Mutations of a nanobody directed at DOPA 4,5-dioxygenase

The target is DOPA 4,5-dioxygenase, with the sequence: MTGFDEIAIQGFHAHVYYDAATLEQARALCEEAARRFPLQMGRMHQKPVGPHPDWSCQLAFAPEVFADLVPWLALHRGGLVVFIHPQTGDELVDHRDRAIWMGAVRPLDLTCLM

The starting nanobody, numbered sequentially rather than by an antibody scheme, is: QVQLVESGGGLVQAGGSLRLSCAASGSTSNISHMGWYRQAPGKQRELVAAISVDGIPFYADSVKGRFTISRGNAKNTVYLQMNSLSVEDTAVYYCAALAFITDDDTGKIYLDIYWGQGTQVTVSS

In silico complex, binder last:
């Protein structure tokens, strides 16, 4: 092996970003996702939390759901930004180096993960 | 801390039916979904069907209309009724229990997945 060591992925988070004007659009997207896929929808935050620069809602899912959920999000997010990362046990690296962005790249505050 | 016991696999002719069952025991209070995944030789493991603690089912497109997932009267038991089986359904079927744990202070969601040992389903033509 020449630098492609296997790293176990325990799950994924998708963070749907929004603001006061797009909160209800984001709620509709997240609730529909939870109805269609075996995932857990978190709180609809109305302030930045953790590393996230915007308001957000977390969708947590198993790796086997990725191929079904992620294309559905791409098709239906509209103008909402979505930040997706794996869960490997290394929070900093998962957010810093393994990010998948839909729509735009947003500046994360990584200091809360150090 | 969660043990899963599957049963009901075996050999069946195409067009036939099988019923899988799975019972979870141990620390089951945080299980939010139970269901089945399958893995055929040379393929990646895929979700087949899942059901939430509230009874909301999910099915892969390839099994919709043919498979039905349900909860048993005993808590933490689920069944997969598989009808109109075809050769493409041949796989090892793994029961899985998904525990999503939300930190009430931060809203972070943590996932633990518990797997059964798998049961072979073989569909002959």
């Amino acid at each position: 092996m020449t630098g492609f060591d296997e790293i176990a992925i325990q799950g994924f988070h998708a963070h749907v970003y929004y603001d006061a004007a797009t909160l209800e659009q984001a709620r509709a997207l997240c609730e529909e996702a939870a109805r269609r896929f075996p995932l857990q929808m978190g709180r609809m935050h109305q302030k930045p939390v953790g590393p996230h620069p915007d308001w957000s809602c977390q969708l947590a899912f198993a790796p086997e759901v990725f191929a079904d959920l992620v294309p559905w999000l791409a098709l239906h997010r509209g103008g909402l930004v979505v930040f997706i990362h794996p869960q490997t046990g290394d929070e900093l690296v998962d957010h810093r180096d393994r990010a998948i962005w839909m729509g735009a790249v947003r500046p994360l505050d990584l200091t809360c993960l150090m | 801390q969660v043990q899963l016991v599957e049963s009901g696999g075996g050999l069946v002719q195409a067009g036939g039916s099988l019923r899988l069952s799975c019972a979870a025991s141990g620390s089951t209070s945080n299980i939010s979904h139970m269901g089945w995944y399958r893995q055929a030789p040379g393929k990646q493991r895929e979700l087949v069907a899942a059901i939430s603690v509230d009874g909301i089912p999910f099915y892969a497109d390839s099994v919709k209309g043919r498979f039905t997932i349900s909860r048993g009267n005993a808590k933490n038991t689920v069944y997969l009724q598989m009808n109109s089986l075809s050769v493409e359904d041949t796989a090892v079927y793994y029961c899985a229990a998904l525990a999503f744990i939300t930190d009430d202070d931060t809203g972070k969601i943590y996932l633990d997945i518990y797997w059964g040992q798998g049961t072979q389903v073989t569909v002959s033509s």

All structures and binding changes described here are computed, reflecting how a structure prediction model rates each variant's interface, and none has been measured.

1. Ile56Lys/Phe58Tyr/Lys108Asp leaves predicted affinity about the same as that of the starting design. In CDR2, Lys56 lies against target Arg35, which isoleucine only grazes. Tyr58 keeps the ring's contacts with target Arg36, Phe37 and Pro38 and adds a hydrogen bond to the backbone of target Ala34. In CDR3, Asp108 gives up the lysine's salt bridge to target Glu91. Gains and losses may offset one another, and the variant is not kept.

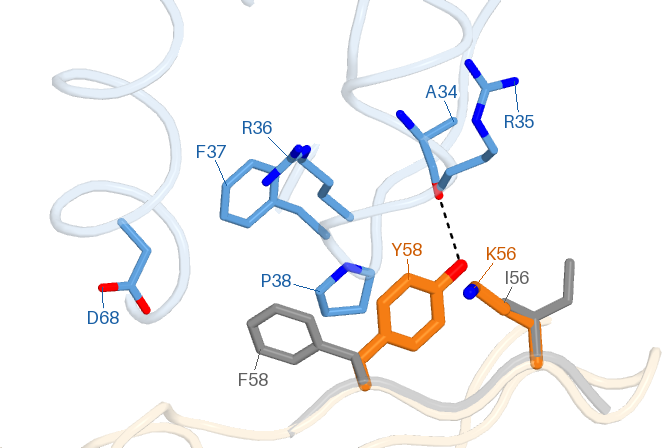
Phe58Tyr and Ile56Lys beside target Ala34 to Pro38 and Asp68, with old side chains in gray, new ones in orange and target residues in blue. Only one of the repeated predictions is pictured each time, with dashes for its possible hydrogen bonds; the text follows the consensus of the predictions, so the two can differ.

2. Ser32Thr makes no appreciable difference to predicted affinity. Either small hydroxyl side chain at this CDR1 position only brushes target Gln40, so the added methyl group appears to contribute little. A backbone hydrogen bond forms from binder Ile109 to target Gln58 without evident benefit, and serine is retained.

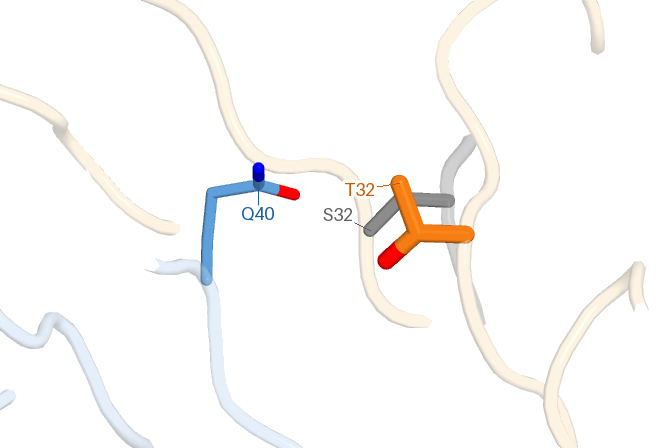
Ser32Thr next to target Gln40.

3. With Asp105Asn, predicted affinity is essentially unchanged. The CDR3 aspartate has only marginal contact with target Arg43, and asparagine has no lasting contact at all, suggesting that the negative charge does little here. The backbones of binder Gly107 and Ile109 gain hydrogen bonds to target Gln58, but the starting sequence remains the best design so far.

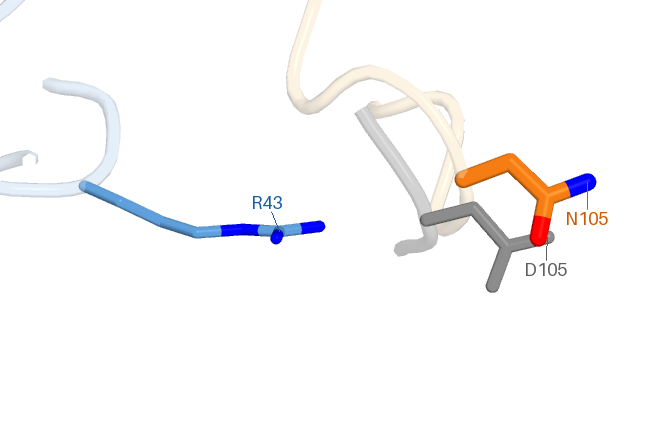
Asp105Asn near target Arg43.

4. Phe58Leu/Phe100Glu gives a far lower predicted affinity and is discarded. In the starting design, binder Phe58 covers target Arg36, Phe37 and Pro38, while Phe100 in CDR3 rests on target Leu39, Gln40, Ala60 and Phe61. The variant cannot be placed reliably on the target. Removing both rings and bringing a carboxylate to a largely nonpolar patch is a plausible cause, although the two effects cannot be separated.

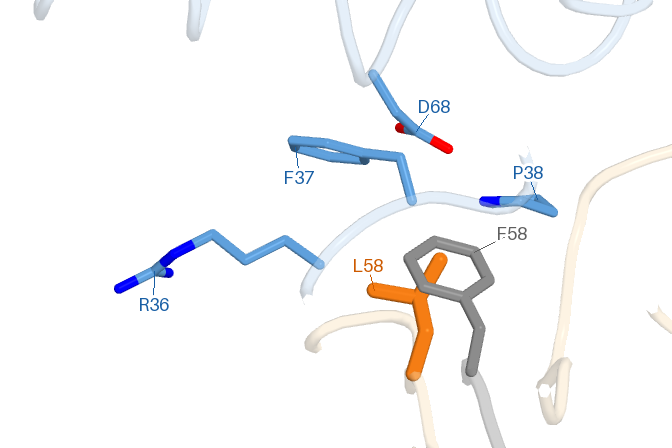
Phe58Leu with target Arg36, Phe37, Pro38 and Asp68.

5. Leu98Trp/Leu111Ile, both in CDR3, lowers predicted affinity. Trp98 presses against target Ala62, which Leu98 hardly reaches, and binder residue 111 shifts from Ala62 to target Ala60 and Phe61. Binder Tyr37 gains a hydrogen bond to target Glu64, but binder Arg45 loses its salt bridge there. Binder Leu47 also leaves target Pro38, and binder Phe58 trades target Arg36 for Asp68. The bulky indole may make the whole nanobody sit differently, and neither mutation is kept.

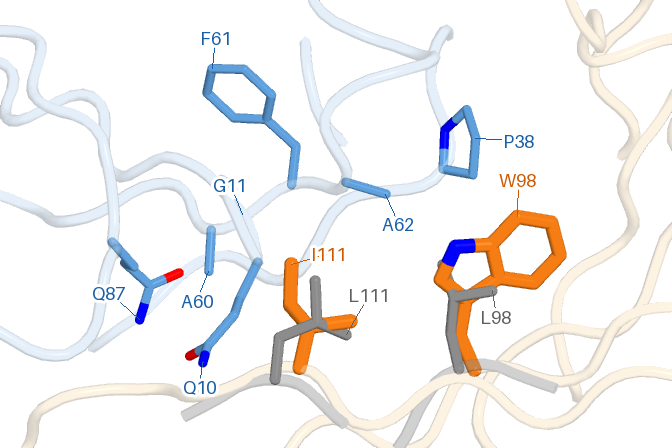
Leu98Trp and Leu111Ile among target residues including Pro38, Ala60, Phe61 and Ala62.

6. For Phe100Trp/Asp105Arg, predicted affinity is lower than for the starting design. Of the target patch that binder Phe100 covers, tryptophan keeps only Gln40, losing Leu39, Ala60 and Phe61. Binder Arg105 finds no stable partner, and binder Leu47 parts from target Pro38. New hydrogen bonds from binder Lys108 and Ile109 to target His95 and Gln58, respectively, do not compensate, nor does contact between binder Leu111 and target Phe61. The larger ring probably fits poorly, though the arginine may share responsibility.

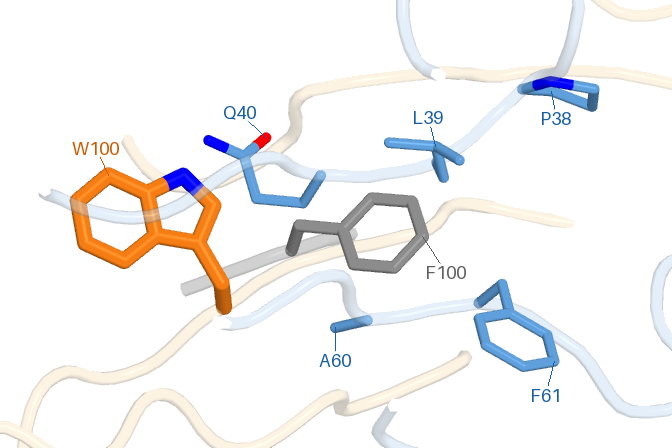
Phe100Trp with target Pro38, Leu39, Gln40, Ala60 and Phe61.

7. Phe100His alone reduces predicted affinity, and phenylalanine stays. No dependable binding geometry emerges, so the histidine's contacts are unknown. Its smaller, more polar ring is presumably a poor match for target Leu39, Ala60 and Phe61. Together with variants 4 and 6, this suggests that the patch prefers a nonpolar ring the size of phenylalanine's.

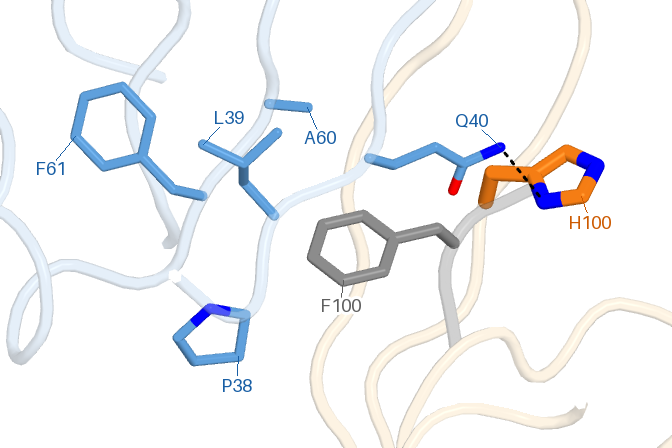
Phe100His with target Pro38, Leu39, Gln40, Ala60 and Phe61.

8. Asp104Arg/Asp105Tyr holds predicted affinity at about the starting level. The backbone hydrogen bond from binder residue 104 to target Arg43 disappears, and neither new residue settles against the target, while the backbone of binder Gly107 bonds to target Gln58. This stretch of CDR3 seems to tolerate large changes in size and charge. Both aspartates are retained.

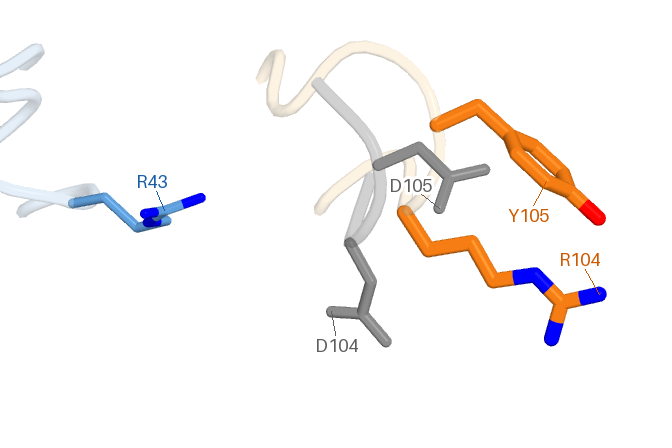
Asp104Arg and Asp105Tyr near target Arg43.

9. Phe58Tyr/Lys108Asp raises predicted affinity and becomes the best design so far. Binder Tyr58 preserves the packing against target Arg36, Phe37 and Pro38 and hydrogen-bonds to the backbone of target Ala34. The backbone of binder Ile109 also bonds to target Gln58. These gains may outweigh the seemingly unfavorable placement of Asp108, whose negative charge sits near target Glu91 in place of a salt bridge, but neither mutation is tested alone. Variant 1 differs only by Ile56Lys, which therefore cancels the improvement, possibly by setting a positive charge against target Arg35.

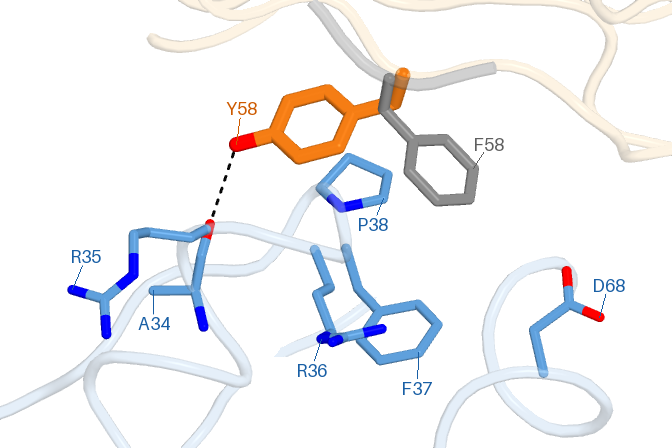
Phe58Tyr with target Ala34 to Pro38 and Asp68.

10. Adding Ile56Trp to variant 9 makes predicted affinity higher again, and the mutation is carried forward. The indole lies against Arg35 on a target helix, where isoleucine makes only glancing contact. A broad aromatic face suits arginine's long chain and flat, charged tip, which may explain the gain. Binder Tyr58 also shifts from target Ala34 and Arg36 to touch and hydrogen-bond with target Asp68, while binder Leu47 loses contact with target Pro38.

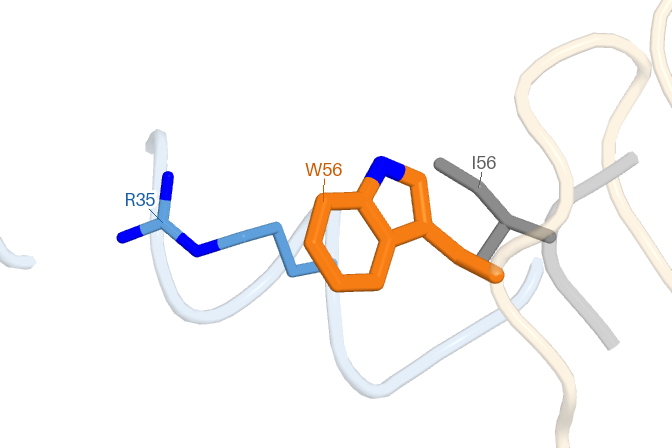
Ile56Trp beside target Arg35.

11. With Ser32Asn/Pro57Glu, predicted affinity falls far below that of variant 10. Binder Asn32 gains packing and a hydrogen bond with target Gln40, whereas Glu57 loses the proline's faint contact with target Arg35 and Arg36. Elsewhere, binder Phe100 separates from target Phe61, and binder Ile109 loses a backbone hydrogen bond to target Gln87. Proline may hold CDR2 in shape between its aromatic residues, or Asn32 may disturb CDR3 around target Gln40. Neither mutation is kept.

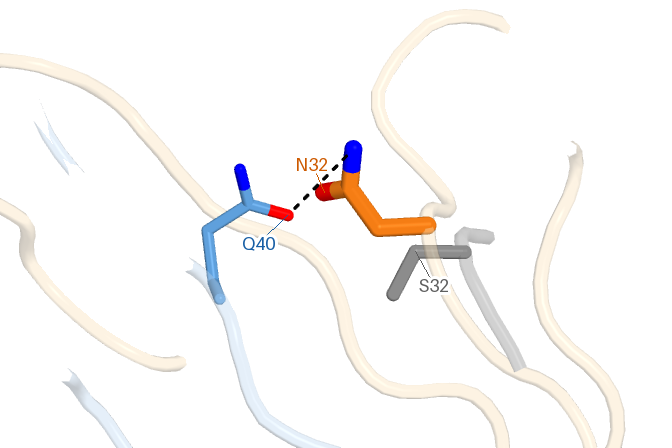
Ser32Asn next to target Gln40.

12. Ala99Val/Tyr110Arg/Asp112Ile has a higher predicted affinity than variant 10 and replaces it as the best design so far. Direct contacts do not explain the result: CDR3 positions 99 and 112 have no consistent target partner before or after, and either residue at 110 only skims target Gln87. The backbone hydrogen bond from binder Asp104 to target Arg43, seen in the starting design, returns. The mutations may act together on the shape of the loop.

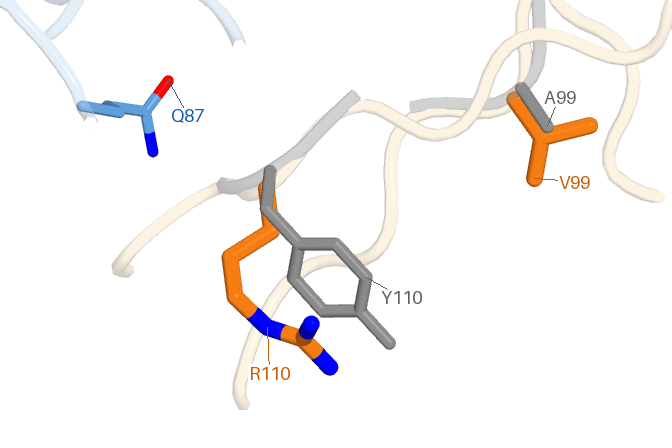
Tyr110Arg and Ala99Val with target Gln87.

13. His33Val/Trp56Asp/Leu111His sharply lowers predicted affinity relative to variant 12 and is dropped. The original binder residues rest on target Pro38, Arg35 and Ala62, respectively, and the variant has no reliable modelled placement. Loss of the indole and added polarity beside target Ala62 are both plausible costs. Any attraction between the new aspartate and target Arg35 is insufficient to rescue the combination.

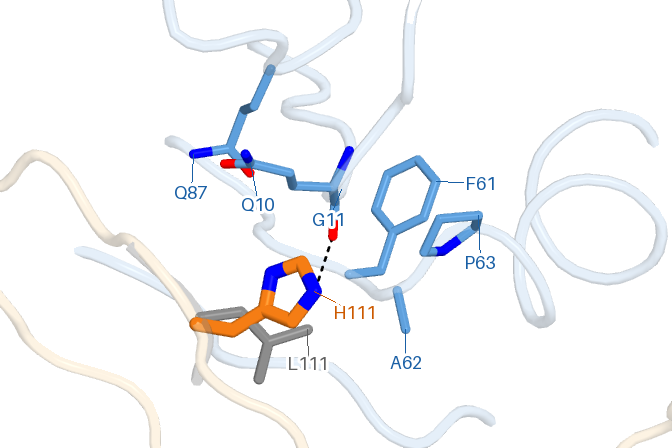
Leu111His among target Gln10, Gly11, Phe61, Ala62, Pro63 and Gln87.

14. After Gly107Leu, predicted affinity is about level with that of variant 12. Leucine gives CDR3 a side chain to lay against target Arg43, which glycine scarcely meets. However, hydrogen bonds are lost from the backbone of binder Asp104 to target Arg43 and from binder Asp108 to target Gln58. The exchange appears even, and glycine stays.

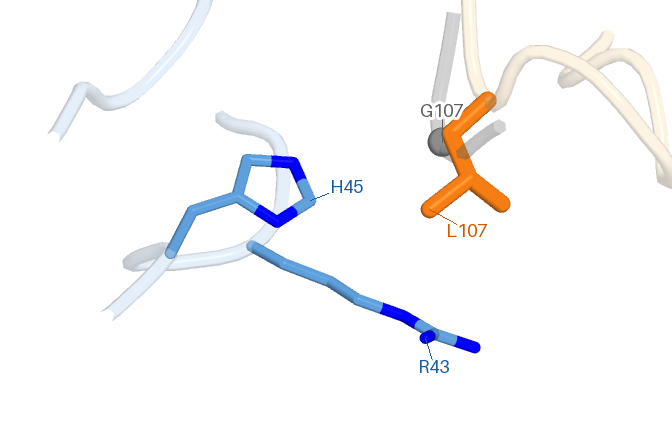
Gly107Leu beside target Arg43 and His45.

15. Tyr58Asp/Leu111Met brings a much lower predicted affinity and is set aside. Binder Tyr58 covers target Phe37 and Pro38 and bonds to target Asp68, whereas the short aspartate hardly reaches this surface and shares the charge of Asp68. Binder Met111 keeps contact with target Ala62 and adds Phe61, although binder Ile109 loses its backbone bond to target Gln87. Removal of the ring is the likelier cause, but the variant does not isolate it.

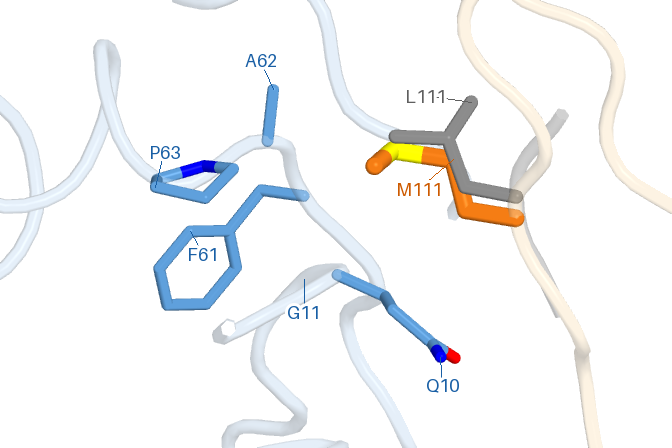
Leu111Met among target Gln10, Gly11, Phe61, Ala62 and Pro63.

16. For His33Gln/Tyr58Phe/Leu111Asp, predicted affinity is far lower than for variant 12, and the modelled complex is too uncertain to assign contacts. Glutamine removes the CDR1 ring that meets target Pro38, and phenylalanine lacks the hydroxyl that can bond to target Asp68. Aspartate introduces a charge where leucine meets target Ala62. Because the starting design accommodates Phe58, the other two mutations are the stronger suspects.

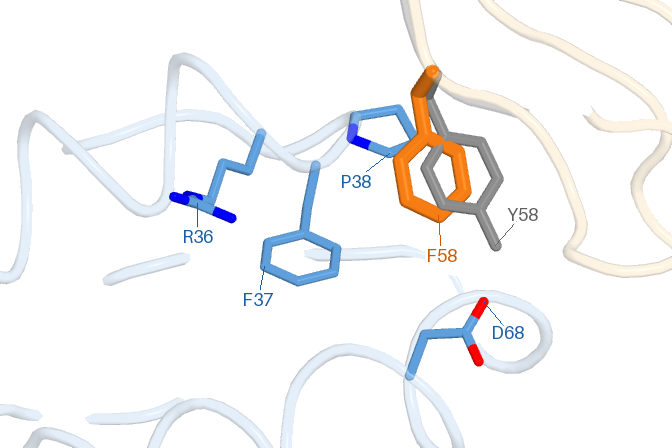
Tyr58Phe, with the variant superimposed on the earlier design's pose, near target Arg36, Phe37, Pro38 and Asp68.

17. Ala50Ile results in lower predicted affinity and is not adopted. Both residues at this CDR2 position touch target Pro38, so the contacts offer no clear explanation. The branched side chain may crowd a proline that binder His33 and Tyr58 already flank.

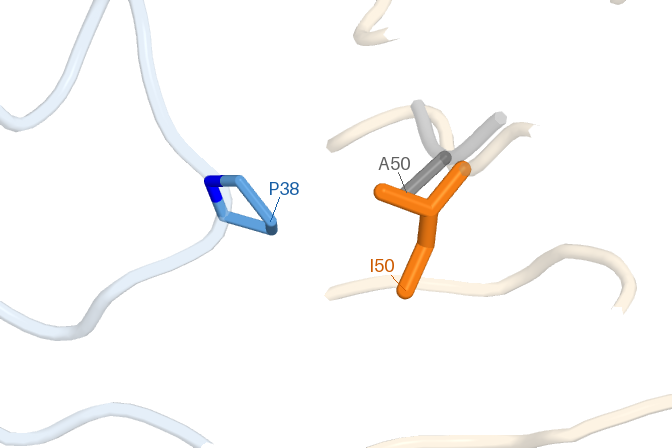
Ala50Ile beside target Pro38.

The best design overall is variant 12, which carries Ile56Trp/Phe58Tyr/Ala99Val/Lys108Asp/Tyr110Arg/Asp112Ile. Its predicted affinity is far higher than that of the starting design, and its interface is modelled with confidence.

Its sequence is: QVQLVESGGGLVQAGGSLRLSCAASGSTSNISHMGWYRQAPGKQRELVAAISVDGWPYYADSVKGRFTISRGNAKNTVYLQMNSLSVEDTAVYYCAALVFITDDDTGDIRLIIYWGQGTQVTVSS

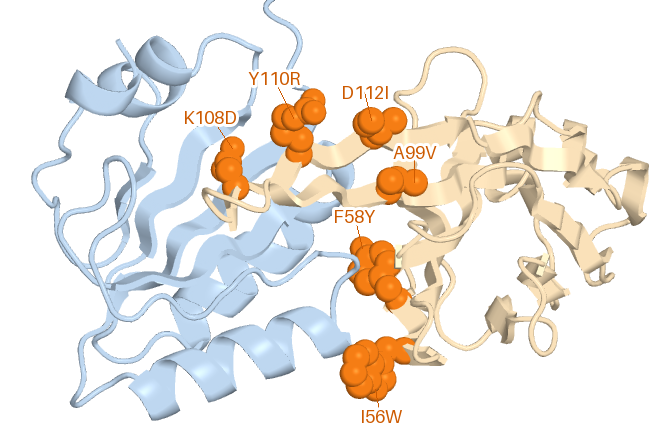
The whole final complex, with the target in pale blue, the binder in pale orange and the side chains that differ from the start as orange spheres.

Against this target, the predictions favor aromatic CDR2 residues: tryptophan at 56 against target Arg35, and tyrosine at 58 to cover target Phe37 and Pro38 and hydrogen-bond to Asp68. Binder His33 and a small Ala50 complete the packing around that proline. In CDR3, they favor phenylalanine at 100 over target Leu39, Gln40 and Ala60, and leucine at 111 against target Ala62. Binder Ile109, never mutated, adds nonpolar packing and backbone hydrogen bonds to target His13, Gln58 and Gln87, while framework Tyr37 and Arg45 engage target Glu64 by packing and a salt bridge. Binder Val99, Arg110 and Ile112 are supported only as a group, and Asp108 only alongside Tyr58.

The mutations tried at binder positions 104, 105 and 107 bring no predicted gain. The predictions argue against lysine at 56, isoleucine at 50 and replacing Phe100. On the weaker evidence of combined mutations, they also disfavor tryptophan at 98, loss of Pro57, and acidic side chains at packing positions 56, 58 and 111.